Client: Which surface does this nanobody cover? Its target is a CXXX repeat peptide modification system protein from Bacteroidales.

Target sequence: MATKRIVGQVLPEERDEIQQLFERRNGLNELARIVTADNIELYEKLVKDLGETGTRFHQWWERMEQKYQWEGCDDSSWEINFNTCDIYLVGGQCDGCGA

Starting nanobody: QVQLQESGGGLVQPGGSLRLSCAASGFTLSSYFNFWVRQAPGEGREWVSVISPDGSGQYYADSVKGRFTIARDNVKNTLYLLMDSLKSDDTAVYYCAAYPLKPGISNNYDHWGQGTQVTVSS

Predicted structure:
């Protein structure tokens, strides 16, 4: 059973941004299951959108980490609750060695 | 433990060639879309190339088409970017990334490498 606890919260507009990226990504993932690589032009647009959306998703987490400085460590991850804007720490605990 | 590790970057003259490698551990590259992305100084990250999970599709940004080749060795679980006819505009940190087809909300859902520097200068 994975432990998870609230370590922070984001603003509603920050939540809106990542929720839109999540939903767009889900749509692109569904298209990727249908569109074949033989349709080169359509597949190129799809993979470009996947790359751009994934990059913005990753950078959102980087920006929020820099802004809020939540507790985190190597064996843990963060998750967001879109309804409450809460940020959860999921998994292990950071072990501060020497700092 | 999931990791992507890039290597093969360096300093090269215009017109030169490099081969970048991206070794994956803790997961199988062929279950993901595999991307090369680059970031020039002071710029946003720019998509460069992608290979589909089953390897049947390889695609390139217009800026590198005809000069760069993406390849994957599924036995070694390693992604490559073969770069020919390099120009000063190709100077950037090059990242590999793996994007799963399943939904997720976590910060570690996608896998990204640390990057390798490519510098094209005379």
């Amino acid at each position: 059973m994975a432990t998870k606890r609230i370590v922070g919260q984001v603003l509603p507009e920050e939540r809106d941004e990542i929720q839109q990226l999540f939903e767009r990504r889900n749509g692109l993932n569904e298209l990727a299951r249908i569109v074949t690589a033989d349709n080169i032009e359509l597949y190129e647009k799809l993979v470009k959108d996947l790359g751009e959306t994934g990059t913005r998703f990753h950078q959102w987490w980087e920006r929020m980490e820099q802004k809020y400085q939540w507790e985190g460590c190597d064996d843990s991850s963060w998750e967001i609750n879109f309804n409450t804007c809460d940020i959860y720490l999921v998994g292990g605990q950071c072990d501060g060695c020497g700092a | 433990q999931v990791q992507l590790q890039e290597s093969g970057g360096g300093l090269v003259q215009p017109g030169g060639s490099l081969r970048l490698s991206c070794a994956a551990s803790g997961f199988t590259l062929s279950s993901y879309f595999n991307f090369w992305v680059r970031q020039a100084p002071g710029e946003g990250r720019e998509w460069v190339s992608v290979i589909s999970p089953d390897g049947s599709g390889q695609y390139y940004a217009d800026s590198v088409k005809g000069r760069f080749t993406i390849a994957r060795d599924n036995v070694k679980n390693t992604l490559y970017l073969l770069m020919d006819s390099l120009k000063s505009d190709d100077t950037a940190v090059y990242y590999c990334a793996a994007y799963p087809l399943k939904p997720g909300i976590s910060n570690n859902y996608d896998h990204w490498g640390q990057g390798t520097q490519v510098t094209v200068s005379s």

Consultant: It covers a largely helical face and an adjoining strand. Binder F33, F35, V50 and Y59 lie over the patch around target V47 and L50, while CDR3 reaches target F22, R25, W61 and the strand around W78. Numbering runs sequentially along each chain, not by an antibody scheme. All structures and outcomes here come from computed models of the interface, not from measurements.

Client: What do Y99L and N107P, both in CDR3, do in the opening round?

Consultant: They are predicted to strengthen binding, and this variant becomes the template for further changes. Leucine gives up tyrosine's hydrogen bonds to target T55 and only grazes the helix. Proline still rests against target W61 and W78 but loses the hydrogen bonds to the W78 backbone. Binder P103 gains contact with target R25 and N29, which may compensate, though neither change can be credited alone.

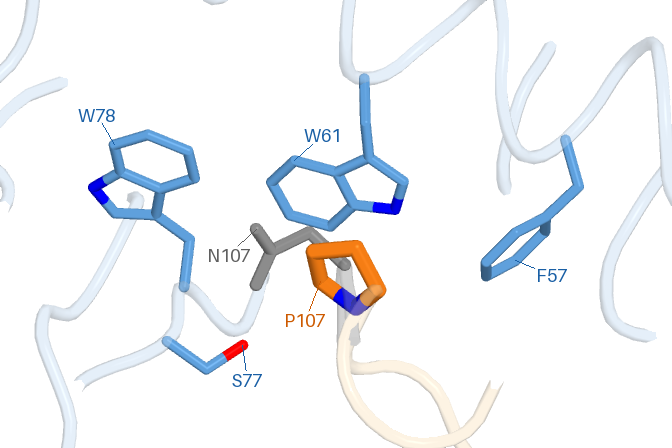
N107P beside target F57, W61, S77 and W78, with the old side chain gray, the new one orange and target residues blue. In every panel, a dashed line is a polar contact in that particular model; the text counts only contacts that most of the models share.

Client: What about P107N with N108R?

Consultant: Predicted binding weakens, so the template stays. Asparagine recovers its hydrogen bonds to target W78, and binder position 108 still touches target S77, while binder P103 loses target N29. Added hydrogen bonds do not guarantee a gain.

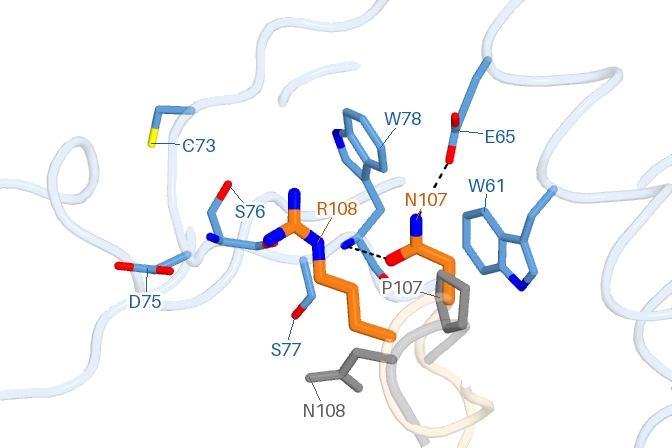
P107N and N108R near target W61, S77 and W78.

Client: And P107F alone?

Consultant: It is predicted to weaken binding greatly. Proline sits against target W61 and W78, but with phenylalanine the binder cannot be placed reliably. The large ring may not fit there.

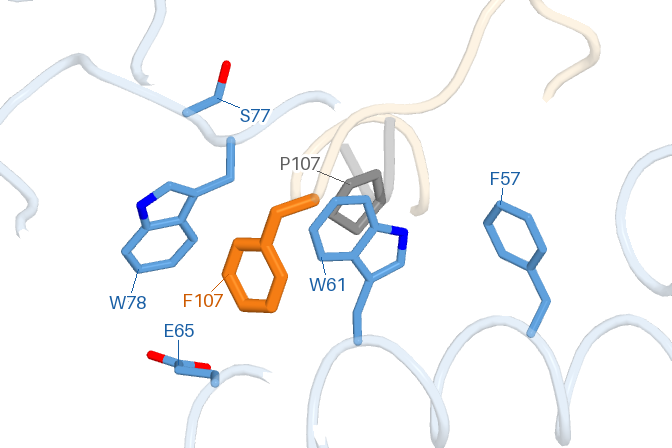
P107F with target F57, W61, E65, S77 and W78.

Client: How does N108R fare by itself?

Consultant: Predicted binding is about the same, and the change is not kept. Either side chain leans on target S77. This suggests that the earlier pair suffers from P107N, or from the combination.

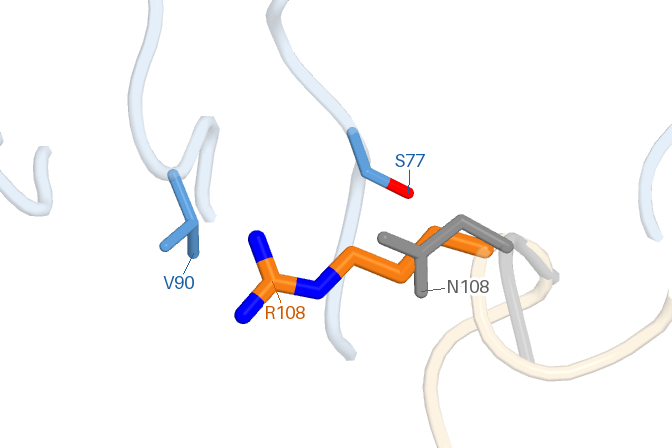
N108R beside target S77 and V90.

Client: What happens with D54G in CDR2, plus L99I?

Consultant: Modelled binding weakens sharply. Binder position 54 has no stable target contact either way, and isoleucine, like leucine, only brushes target R25, L50 and G54. The contacts do not explain so large a loss.

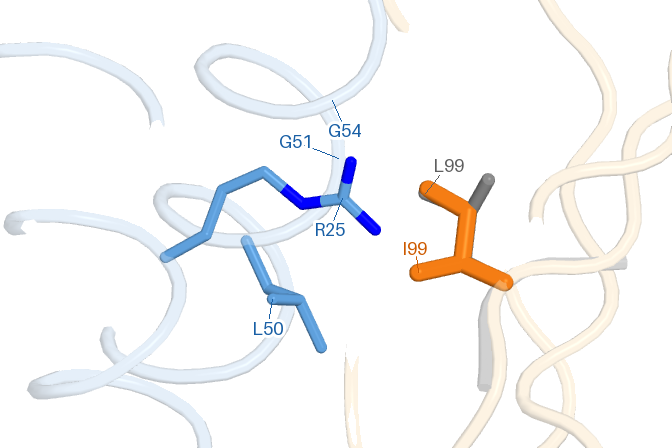
L99I among target R25, L50, G51 and G54.

Client: Suppose the round pairs F35L in CDR1 with L99H?

Consultant: That is predicted to weaken binding severely, leaving no dependable pose. In the template, both binder positions face target L50 and G51. Shrinking an aromatic residue while making its neighbor more polar may spoil the cover over this nonpolar patch.

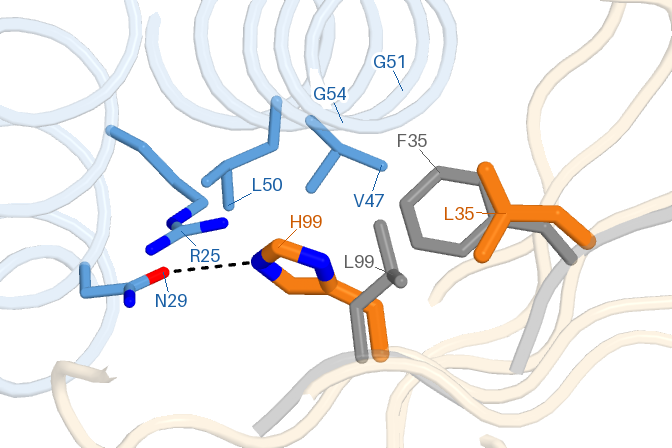
F35L and L99H near target R25, V47, L50, G51 and G54.

Client: And P107N with Y109W?

Consultant: This pair is predicted to strengthen binding and becomes the template. Asparagine again hydrogen bonds to the backbone of target W78, and tryptophan lightly touches target R25, where tyrosine has no steady contact in the previous template. Binder P100 gains a backbone hydrogen bond to target R25, while binder L99 and P103 settle against target L50 and F22, respectively, though some other contacts go. Since P107N brings no gain alongside N108R, tryptophan may be helping to position the loop, but no variant isolates it.

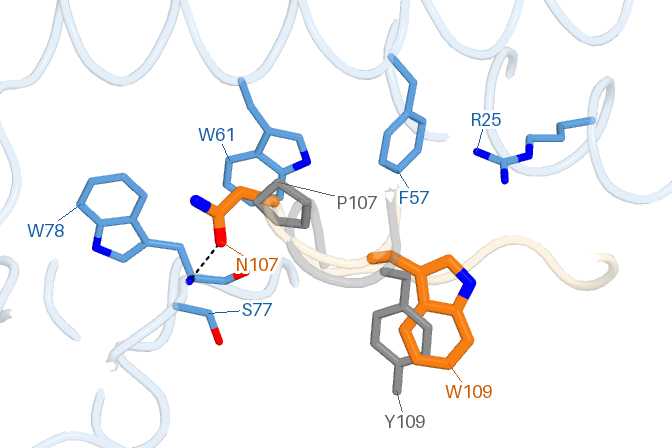
P107N and Y109W with target R25, F57, W61, S77 and W78.

Client: What comes of F33V with N107L?

Consultant: Much weaker binding is predicted, with no trustworthy pose. In the template, binder F33 in CDR1 covers target V47 and L50, and binder N107 bonds to the target strand. Valine has less reach and leucine's side chain cannot hydrogen bond, so either could contribute.

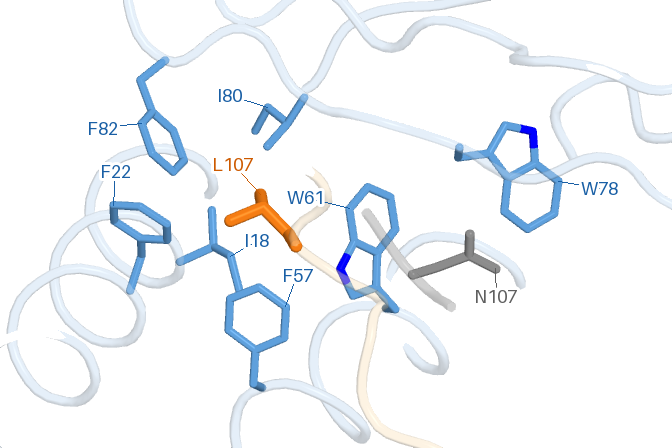
N107L laid onto the earlier design's pose, near target F22, F57, W61, W78 and I80.

Client: How about L99H with D110Y?

Consultant: The pair is predicted to weaken binding. Histidine trades leucine's contact with target L50 for one with G54 and a hydrogen bond to R25. Tyrosine reaches target H58 and W61 but gives up aspartate's salt bridge to R25. The new contacts apparently fail to repay the lost charge pairing and nonpolar fit.

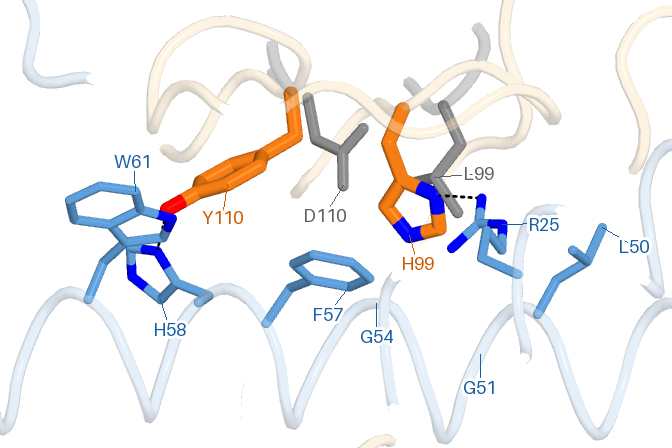
L99H and D110Y with target R25, L50, G54, H58 and W61.

Client: What does G57H do in CDR2?

Consultant: Predicted binding strengthens, and the change joins the template. Glycine makes no lasting contact, whereas histidine reaches A37 in a target loop, plausibly extending the covered surface. In the framework, binder R45 regains a salt bridge with target E62, while binder K65 loses one with target E44.

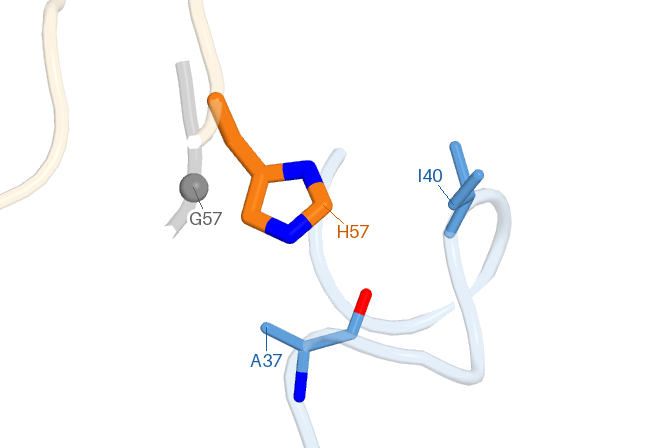
G57H beside target A37 and I40.

Client: And L99R?

Consultant: It is expected to weaken binding greatly, and no convincing pose emerges. Leucine lies against target L50, and a long, charged side chain probably suits that nonpolar spot poorly, especially with the positive target R25 nearby.

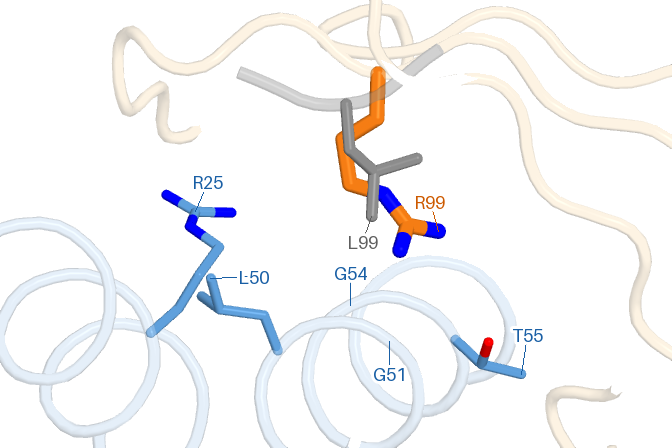
L99R among target R25, L50, G51, G54 and T55.

Client: What about Y59N in CDR2?

Consultant: Modelled binding hardly moves, so the template keeps tyrosine. Its ring spans target Y43, E44 and V47. Asparagine keeps the V47 contact and hydrogen bonds to E44, which may offset the lost ring.

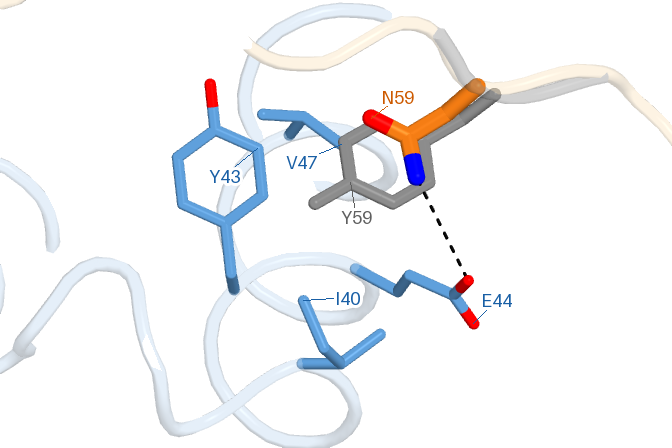
Y59N with target I40, Y43, E44 and V47.

Client: How does a round with S106D and N107F turn out?

Consultant: Binding is predicted to weaken drastically, and the binder's placement becomes uncertain. In the template, serine skims target W78 and E79, while asparagine bonds to the W78 backbone. Aspartate might repel E79, and phenylalanine at binder position 107 already fares badly alone in an earlier template.

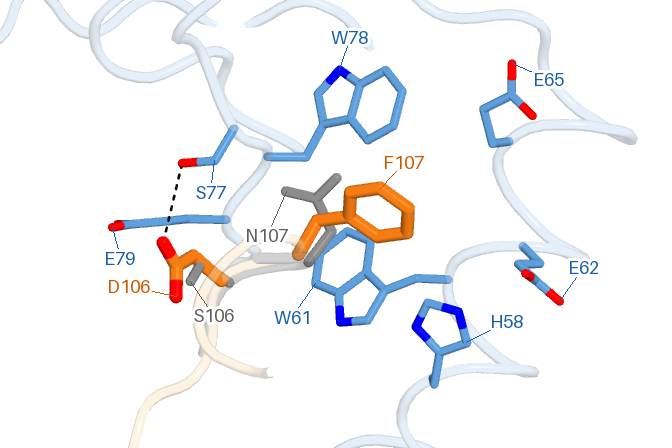
S106D and N107F near target W61, E65, S77, W78 and E79.

Client: And V50L in CDR2?

Consultant: Predicted binding is far weaker. Both side chains touch target V47, but binder F33 loses target Y43 and V47, and binder L99 loses target L50. The longer leucine seems to displace its neighbors from a closely fitted patch.

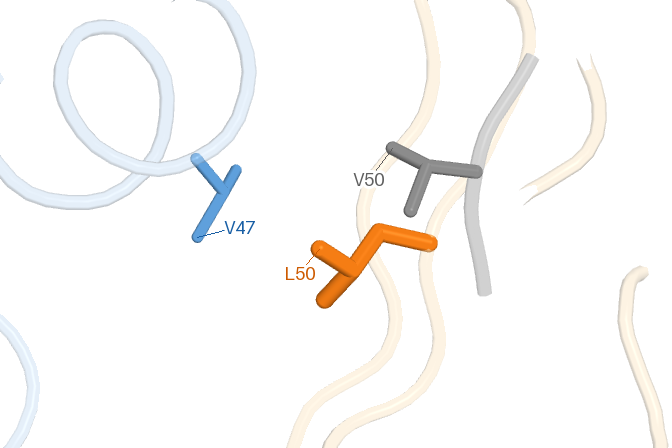
V50L beside target V47.

Client: What follows from Y59W with I105R?

Consultant: They are predicted to weaken binding substantially. Tryptophan keeps tyrosine's contacts with target Y43, E44 and V47. Arginine, however, holds no steady contact, losing isoleucine's fit against target F22, E79 and F82 and its backbone hydrogen bond with I80. That points to I105R in CDR3, without isolating it.

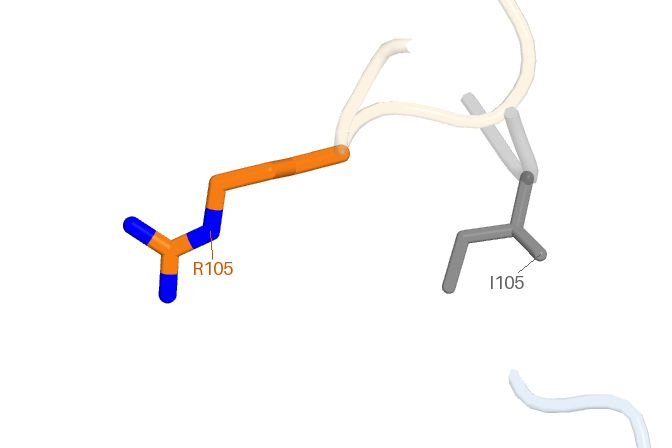
I105R, with the old binder laid onto the new pose and no target residue close enough to draw.

Client: What about K102Q in CDR3?

Consultant: It leaves predicted binding essentially unchanged and is not kept. Both side chains only graze target R25 and N29, so the charge here seems to matter little.

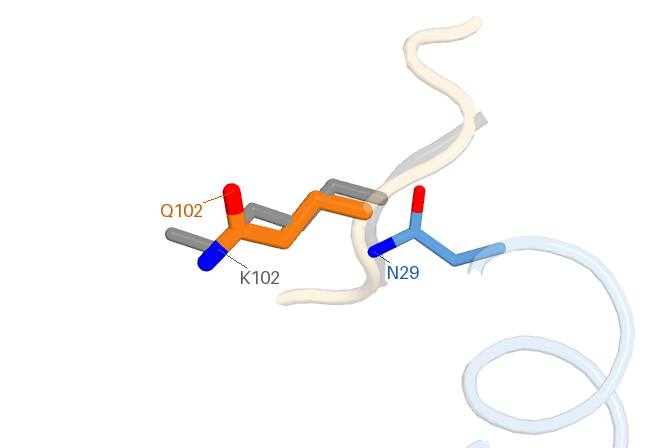
K102Q beside target N29.

Client: And N107L alone?

Consultant: It is predicted to weaken binding greatly, with no reliable pose. Asparagine nestles against target W61, S77 and W78 and hydrogen bonds to the W78 backbone. Leucine is similar in size but lacks the polar amide. Proline is tolerated without those bonds, so shape and loop conformation probably matter too.

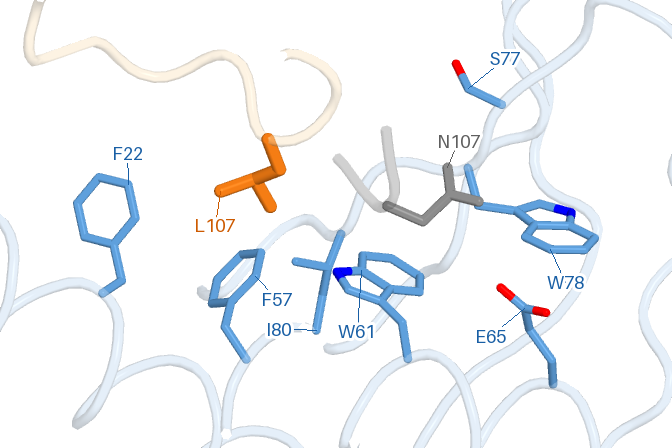
N107L laid onto the earlier design's pose, near target F57, W61, S77, W78 and I80.

Client: Which design comes out best overall?

Consultant: The one carrying G57H, Y99L and Y109W, with binder position 107 back at asparagine. Its interface is modelled with confidence, and its predicted binding is far stronger than the start's.

Its sequence: QVQLQESGGGLVQPGGSLRLSCAASGFTLSSYFNFWVRQAPGEGREWVSVISPDGSHQYYADSVKGRFTIARDNVKNTLYLLMDSLKSDDTAVYYCAALPLKPGISNNWDHWGQGTQVTVSS

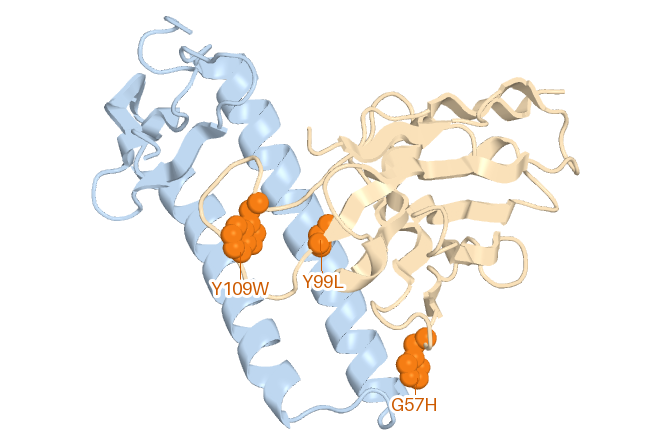
The whole final complex, with the target pale blue, the binder pale orange and side chains that differ from the start as orange spheres.

Client: So what does this target want from a binder?

Consultant: The predictions favor a closely fitted nonpolar cover over target V47, L50 and G51, with aromatic binder F33 and F35, compact valine at 50 and leucine at 99. Along the target strand, they favor hydrophobic binder I105 and asparagine at 107, or proline in some settings. Around target R25, the preferred design has binder D110 for a salt bridge, the P100 backbone for a hydrogen bond and W109 nearby, while binder H57 extends the interface to target A37.

Binder positions 59, 102 and 108 each tolerate the single change tried. The predictions argue against leucine at 50, arginine at 99, and leucine or phenylalanine at 107. Less certainly, because the evidence comes from pairs, they also discourage shrinking F33 or F35, placing isoleucine or histidine at 99, putting a charge at 105 or removing the one at 110.